Q: The target is a YchJ family metal-binding protein from Gilvimarinus, with this sequence: MPLTAPINCPCGSGNATADCCGPLIFEGQSAPTAERLMRSRYTAHVVQAIDYLWQTWSVSSRNRTSKEAIDDWARSCHWLGLDILACEGGGADDDTGTVTFSARYQLGQQTHHHLEKSLFRRESGHWRYIDHCG

The starting binder is a nanobody: QVQLVESGGGLVQPGGSLRLSCVDSRSSISRYRTNWYRQAPGKERELVAALGVSGRTKYADSVKGRFTISRDNAKNTVYLQMRDLKPEDTAVYYCNLESGMRPGYNPWGQGTQVTVSS

Here is the predicted structure of the unmutated complex.
């Protein structure tokens, strides 16, 4: 757990980072659900854990972007919070699921609200982000 | 719908200059990494220049020192300034956007022809 990681988890779960997203991002633990993966990917943006974002992104989907694009994006935003709005499937025993969320951030002088319904699937036993789906 | 439009291509003599433009009418171009690619007949498409959200740039070795990528946020436009053009620069030039957060938004333009011939 890096010393610079926020004490309270940025994902908004109400838990300490060390008990929430930290083990997934920094300590090699696998996300048990699609929601936990989504929360960890948000936190990875906040802490600029770019390799984690890349590794948890489905290979077929991530070839439409680059680590450079992710790095520039995450570093340019001031992250303001995450709300998980809905989950469909994506449980510990599922192979697919969706998570609907709102991520808020400031870029330059403007505040943005990113609303997305995201598709997740297990690939080789691990949850991966696929793409937006609605 | 195609939202990304290139312009500024044309016929130019060796040593000449052109400035290409890439405009996105549906989104703020500053939120994306902008890439310029080119494709000559019978060849693979190659990255020529890129401009990140942070302002970082990248150039192919073959164009370093001759091409400059830049962005004008007020005009929502990315430019590729090409100087000292050579016959090997002849190609269709495409702009393309990459998102760090939303991988599905990866639009391509229709391309603009650059021809360098005496």
């Amino acid at each position: 757990m890096p010393l610079t990681a926020p004490i309270n988890c940025p994902c908004g779960s109400g838990n300490a980072t060390a008990d929430c997203c930290g083990p997934l991002i920094f300590e090699g633990q696998s996300a048990p659900t699609a929601e936990r993966l989504m929360r960890s990917r948000y936190t990875a943006h906040v802490v600029q854990a770019i390799d984690y974002l890349w590794q948890t992104w489905s290979v077929s989907s991530r070839n439409r972007t680059s680590k450079e694009a992710i790095d520039d994006w995450a570093r340019s935003c001031h992250w303001l919070g995450l709300d998980i709005l809905a989950c469909e499937g994506g449980g510990a025993d599922d192979d697919t699921g969706t998570v609907t969320f709102s991520a808020r951030y400031q870029l330059g002088q403007q505040t943005h609200h990113h609303l997305e319904k995201s598709l997740f699937r297990r690939e080789s036993g691990h949850w991966r982000y696929i793409d937006h789906c609605g | 719908q195609v939202q990304l439009v290139e312009s500024g291509g044309g016929l130019v003599q060796p040593g000449g200059s052109l400035r290409l433009s890439c405009v996105d009418s549906r989104s703020s171009i500053s939120r994306y990494r902008t890439n310029w690619y080119r494709q000559a007949p019978g060849k693979e498409r190659e990255l020529v220049a890129a401009l990140g959200v942070s302002g970082r740039t990248k150039y192919a070795d073959s164009v370093k020192g001759r091409f400059t990528i830049s962005r004008d946020n007020a005009k929502n436009t990315v430019y590729l300034q090409m100087r000292d053009l050579k016959p090997e620069d002849t190609a269709v030039y495409y702009c393309n956007l990459e998102s760090g957060m939303r991988p599905g938004y990866n639009p391509w333009g229709q391309g603009t022809q650059v021809t360098v011939s005496s």

A: All the structures discussed here, and every gain, loss or lack of change in binding, are computational estimates rather than measurements.

Q: Does R31F+G100Y in the binder reduce binding to the target?

A: Yes, it is predicted to reduce it. Counting sequentially along each chain, binder Arg31, in the CDR1 loop, starts out hydrogen bonded to target Tyr105 and resting against Leu107. Binder Gly100, in CDR3, grazes target His45, Trp57, Ala69, Ile70 and Trp73. A tyrosine may not fit there, but the variant has no reliable pose and neither swap is isolated. The starting design remains the baseline.

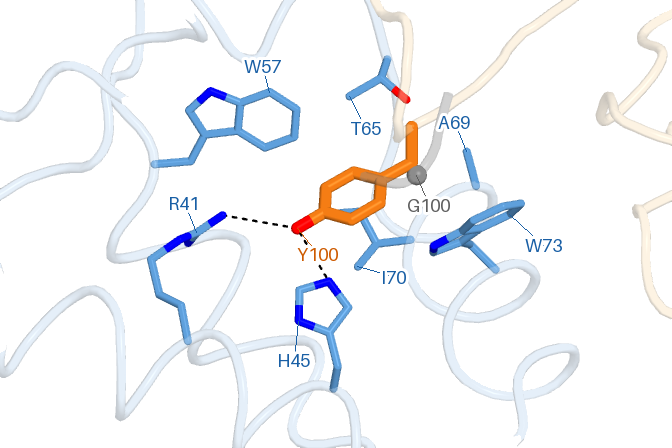
G100Y is shown with the old side chain in gray, the new one in orange, and target residues including His45, Trp57 and Trp73 in blue. The close-ups each come from a single predicted structure, whose polar contacts are dashed; the text goes by what most predictions agree on, which may be fewer bonds.

Q: If we swap in K58Y+S99Y, does the binder hold on any differently?

A: Yes, its predicted hold is far weaker. Binder Lys58, in CDR2, only brushes target Glu68, while binder Ser99, in CDR3, makes a backbone hydrogen bond to target Thr65. The variant cannot be placed with confidence. A large ring at 99 might push that backbone out of position, though either swap could be responsible. The baseline stays.

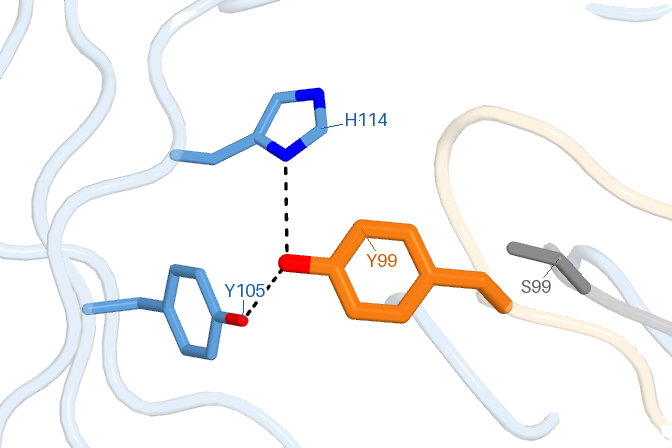
S99Y is shown with target Tyr105 and His114.

Q: What does R31N+G100N do to binding?

A: It greatly weakens predicted binding, and no dependable pose emerges. At binder position 31, asparagine may be too short to reach target Tyr105 as arginine does. At 100, it adds a polar side chain in close, largely nonpolar surroundings. Both swaps are dropped.

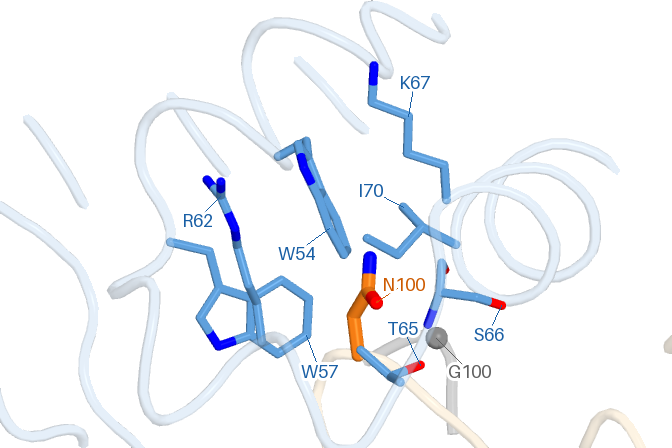
G100N is laid onto the earlier design's pose, with target residues including Trp57, Thr65 and Ile70.

Q: How's binding affected by G52P?

A: Negatively, according to the prediction. Binder Gly52, in CDR2, lightly touches target Asp72, and the variant's placement is uncertain. Proline restricts the backbone, so it may disturb the neighbouring binder residues Val53, Ser54 and Arg56, which all engage that aspartate. Gly52 stays.

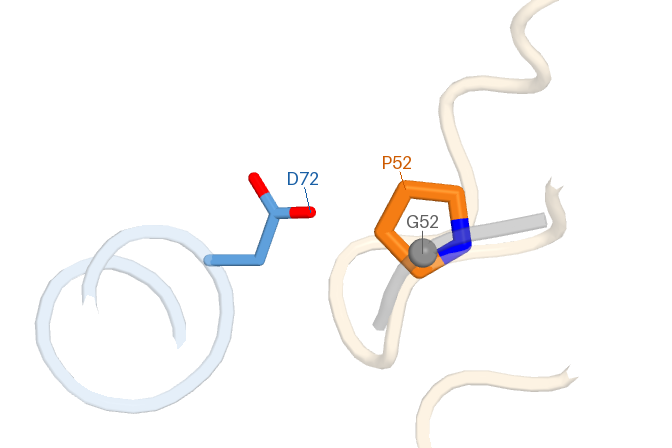
G52P is shown with target Asp72.

Q: Can M101R be regarded as beneficial for engaging the target?

A: Yes, it is predicted to be beneficial. Binder Met101, in CDR3, lies against target Trp73, Trp79 and His114, and arginine keeps the Trp73 and His114 contacts. Its long chain and flat, positive tip can suit aromatic neighbours, which may be the advantage.

The other changes do not explain the gain. Binder Arg33 loses its salt bridge to target Glu68, binder Arg102 leaves target His114, and binder Gly104 loses a backbone hydrogen bond to target Asp131. Binder Arg56 also comes near the like charge of target Arg75. Even so, M101R joins the baseline.

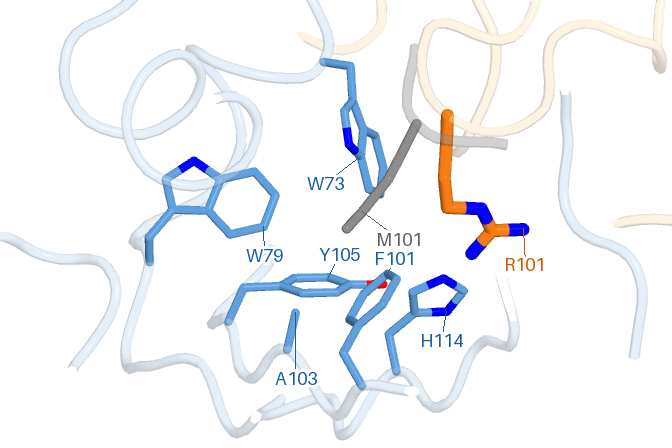
M101R is shown with target residues including Trp73, Trp79 and His114.

Q: Does R31L+G104D reduce binding from that baseline?

A: No, it increases predicted binding. Binder Arg31, by now hydrogen bonded to target His112, becomes a leucine that skims target Trp73 and Leu107. In CDR3, binder Gly104 grazes target Arg64 and Asp131, whereas the aspartate grazes Arg64 and His132.

Binder Val53 gains a backbone hydrogen bond to target Asp72 and contact with Leu107. Meanwhile, binder Arg33 loses its salt bridge to target Asp72, and binder Asn106 leaves target Arg64. A better seating of CDR2 may account for the gain, but neither swap can take the credit alone. Both carry forward.

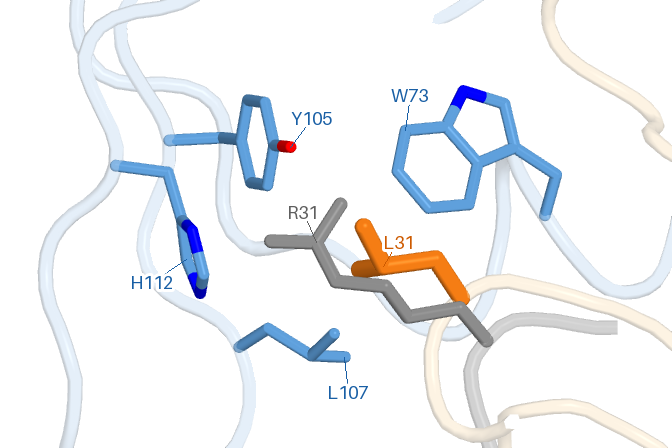
R31L is shown with target Trp73, Tyr105, Leu107 and His112.

Q: With G100F+D104E swapped in, does the binder hold on any differently?

A: Yes, it is expected to lose much of its hold. There is no trustworthy pose to inspect. Glutamate merely lengthens the acid at binder position 104, while phenylalanine puts a ring where Gly100 already brushes target Trp57, Ile70 and Trp73. Crowding at 100 seems the likelier cause, and neither swap is kept.

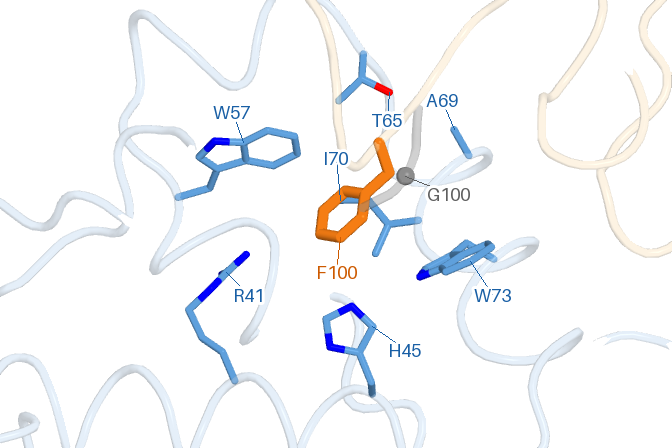
G100F is shown with target residues including Trp57, Ile70 and Trp73.

Q: What does D104N+Y105S do to binding?

A: Nothing notable; predicted binding holds steady. Binder Asn104 forms a hydrogen bond with target Arg64, backbone to backbone, but binder Pro103 loses its own backbone bond to that residue. Serine at binder position 105 also gives up tyrosine's faint touch on target Arg64. These changes may cancel out, and the baseline is unchanged.

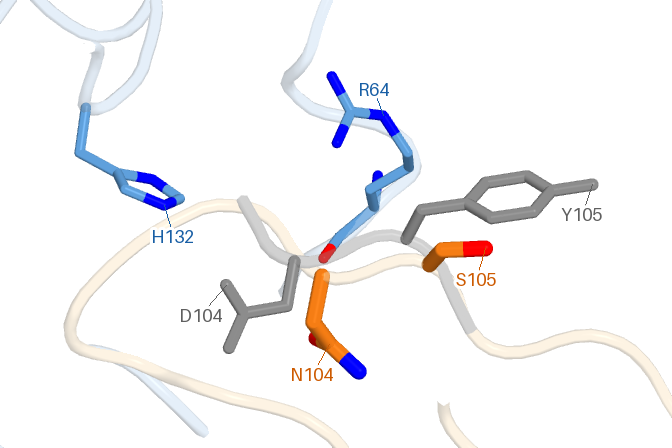
D104N+Y105S is shown with target Arg64 and His132.

Q: How's binding affected by G100I+P103L?

A: Very negatively, in the prediction. Binder Pro103, in CDR3, nestles among target Trp57, Ser61, Arg64, Tyr129 and Asp131, with a backbone hydrogen bond to Arg64. Leucine removes that compact, rigid ring, and isoleucine adds branched bulk at binder position 100. Either could spoil the fit, but the variant has no credible pose to tell them apart. The baseline stands.

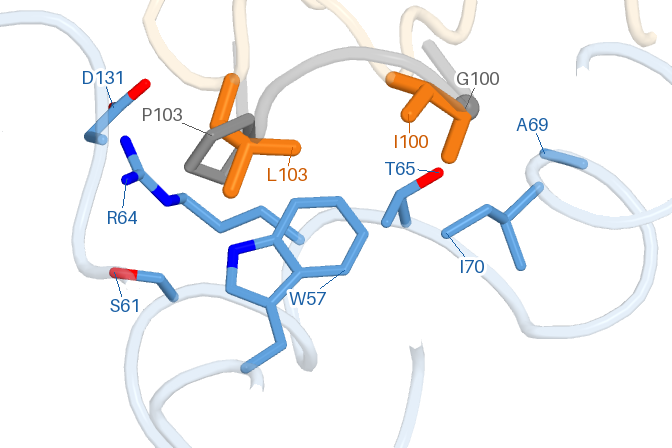
G100I+P103L is shown with target residues including Trp57, Arg64, Ile70 and Asp131.

Q: Can E98L+D104S be regarded as beneficial?

A: Yes, computed binding improves. Binder Glu98, in CDR3, hydrogen bonds to target Ser66 and touches Ala69; leucine instead rests on target Thr65. Binder Ser104 makes a backbone-to-backbone hydrogen bond with target Arg64, while binder Pro103 loses its bond there.

The rest of the loop gains polar contacts: a backbone hydrogen bond from binder Arg101 to target Tyr129, a salt bridge from binder Arg102 to target Glu116, and a hydrogen bond from binder Tyr105 to target Asp131. Shedding two negative charges may help CDR3 settle against these acidic strands. The pair enters the baseline together.

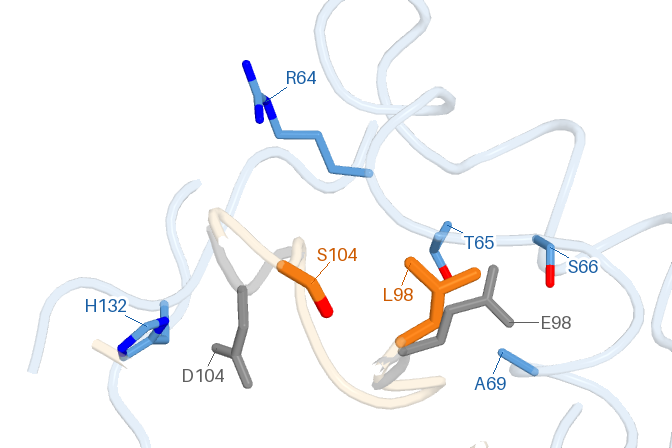
E98L+D104S is shown with target Arg64, Thr65, Ser66, Ala69 and His132.

Q: If we swap in S28P+G52P, does the hold change?

A: Yes, the modelled hold weakens. Binder position 28, in CDR1, has no lasting target contact as serine or proline. Binder Pro52 presses on target Asp72, which glycine only grazes, and binder Arg56 is no longer close to the like charge of target Arg75. Those changes do not explain the loss, though it agrees with the earlier G52P step. Neither swap is kept.

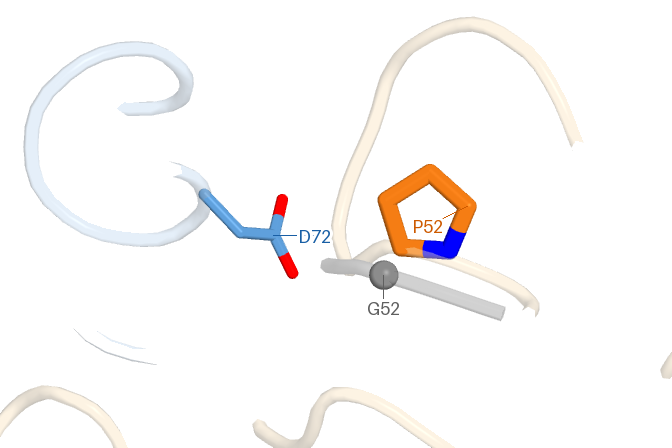
G52P is shown in this paired variant with target Asp72.

Q: What does S28P do by itself?

A: Nothing notable; predicted binding stays about the same. Again, neither residue at binder position 28 keeps contact with the target. This points to G52P as the liability in the previous step. The baseline retains Ser28.

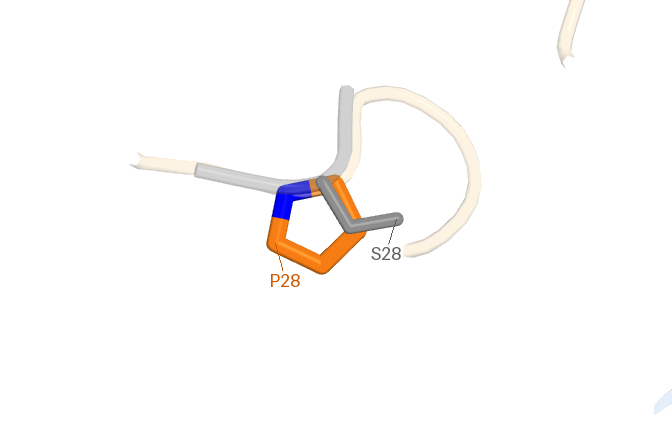
S28P is shown with no target residue close enough to be drawn.

Q: How's binding affected by L98M+P103E?

A: Predicted binding falls sharply. Binder Met98 keeps leucine's contact with target Thr65 and adds Ala69. Binder Glu103 still meets target Arg64 and Asp131, but loses proline's packing against Trp57, Ser61 and Tyr129, and puts a negative charge beside that aspartate.

The hydrogen bonds from binder Ser54 to target Asp72 and from binder Arg101 to target Tyr129 also go, as does the salt bridge from binder Arg102 to target Glu116. P103E looks the more damaging swap, although it is not isolated. Both are discarded.

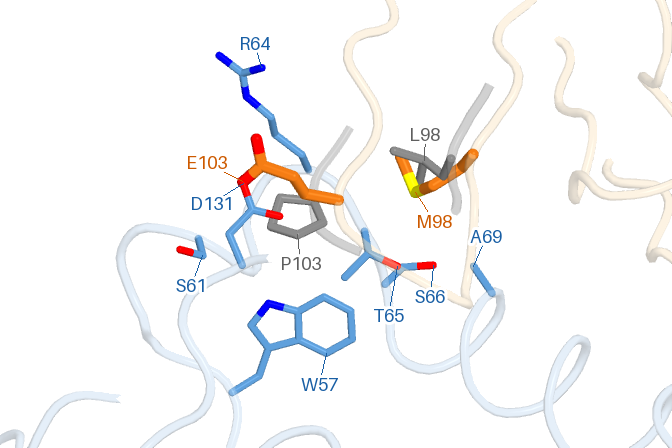
L98M+P103E is shown with target residues including Trp57, Arg64, Thr65 and Asp131.

Q: Can G100L be regarded as beneficial for engagement?

A: No, it is predicted to be highly detrimental, and it yields no reliable pose. Binder Gly100 sits close to target Trp57, Thr65, Ala69, Ile70 and Trp73. Leucine would suit that mostly nonpolar chemistry, so the likely problem is a lack of room or a backbone shape that needs glycine. That reading also fits the paired steps with tyrosine, asparagine, phenylalanine and isoleucine here. Gly100 stays.

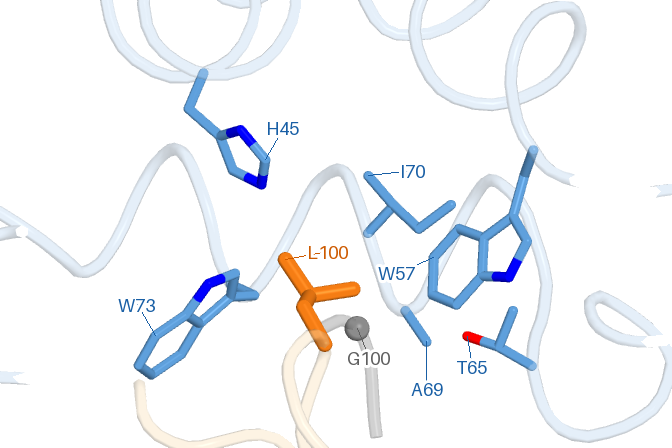
G100L is shown with target residues including Trp57, Ala69, Ile70 and Trp73.

Q: Does S99K reduce binding to the target?

A: Yes, it greatly reduces predicted binding. Binder Ser99 bonds to target Thr65 through its backbone, and the lysine variant cannot be positioned with any certainty. Lysine has the same backbone atoms, so its length or charge presumably upsets the loop. A need for a small residue would fit the earlier tyrosine variant too. Ser99 stays.

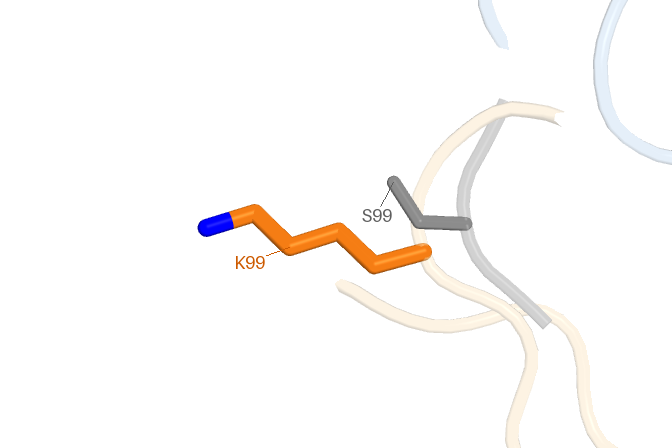
S99K is laid onto the earlier design's pose, with no target residue close enough to be drawn.

Q: If we swap in L98D+R101M, does the binder hold on any differently?

A: Yes, its computed hold is much weaker. Binder Asp98 keeps contact with target Thr65, adds Ala69, and hydrogen bonds to Thr65 and Ser66. Binder Met101 lies against target Trp73 and His114 but lacks arginine's backbone bond to Tyr129, and binder Arg102 loses its salt bridge to target Glu116.

The new hydrogen bonds apparently do not compensate. Both swaps make CDR3 less positive, which may suit the acidic strands poorly. The baseline is unchanged.

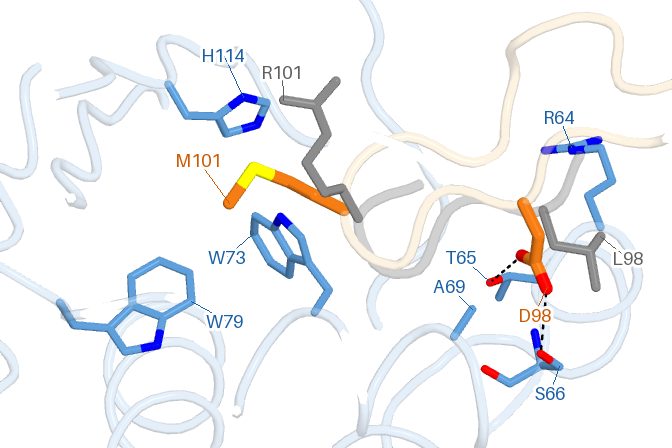
L98D+R101M is shown with target residues including Thr65, Ser66, Trp73 and His114.

Q: What does V53D+R101I do to binding?

A: It severely weakens predicted binding, leaving no convincing pose. Binder Val53 touches target Ser76 and Leu107 and makes a backbone hydrogen bond to Asp72, so an aspartate there would face both a greasy side chain and another acid. Binder Arg101 contacts target Trp73 and Tyr129, and isoleucine lacks its reach and charge. Either swap could contribute, and neither is kept.

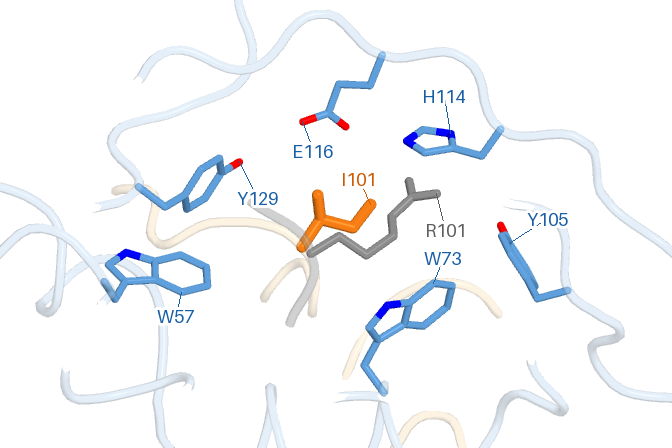
R101I is laid onto the earlier design's pose, with target residues including Trp73, His114, Glu116 and Tyr129.

Q: How's binding affected by R56Y?

A: Negatively, as modelled. Binder Arg56 lies against target Arg75 despite their like charges, while tyrosine only brushes target Asp72. Arginines can stack, and a positive charge may be useful near this acidic helix, so removing the apparent repulsion may cost more than it saves. Arg56 stays.

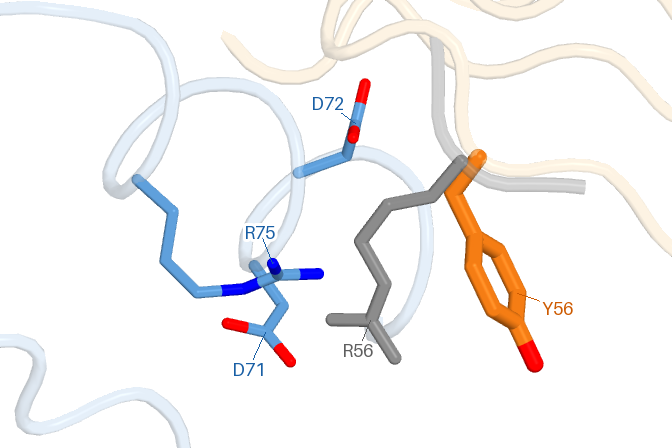
R56Y is shown with target Asp71, Asp72 and Arg75.

Q: Which design comes out best overall?

A: The one carrying R31L+E98L+M101R+G104S relative to the start. Its predicted binding is far better than the starting design's, with moderate confidence in the modelled interface.

Its sequence is: QVQLVESGGGLVQPGGSLRLSCVDSRSSISLYRTNWYRQAPGKERELVAALGVSGRTKYADSVKGRFTISRDNAKNTVYLQMRDLKPEDTAVYYCNLLSGRRPSYNPWGQGTQVTVSS

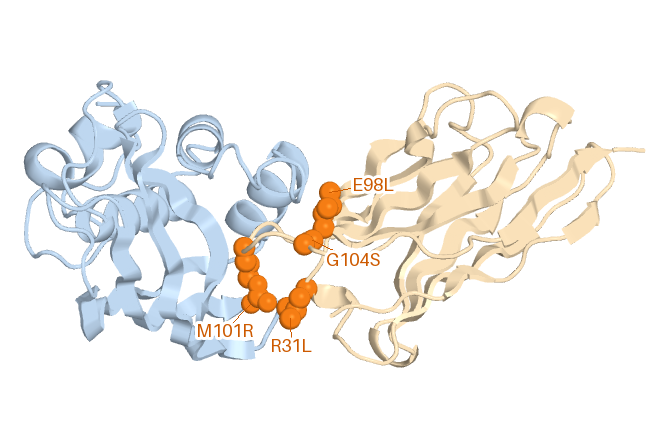
The whole final complex is shown with the target in pale blue, the binder in pale orange, and the side chains that differ from the start as orange spheres.

Q: What does this target want from a binder?

A: The predictions favor a closely fitting CDR3, with a small serine at 99, glycine at 100, and proline at 103 tucked against target Trp57 and Tyr129. They prefer arginine to methionine at binder position 101, beside target Trp73, and the best design pairs binder Arg102 with target Glu116 and binder Tyr105 with target Asp131. Uncharged Leu98 and Ser104 in the binder are favored as a pair, meeting target Thr65 and Arg64. Binder Leu31 likewise has support only from a paired swap.

Along the target helix, the favored binder keeps Arg33 against target Glu68 and Ala69, and nonpolar Val53 against target Ser76 and nearby Leu107. Binder Ser54 supplies a hydrogen bond to target Asp72, and binder Arg56 rests on target Arg75.

The predictions argue most directly against bulk at binder positions 99 and 100, proline at 52 and tyrosine at 56. With less certainty, because those swaps come in pairs, they also disfavor acidic side chains at 53, 98 and 103.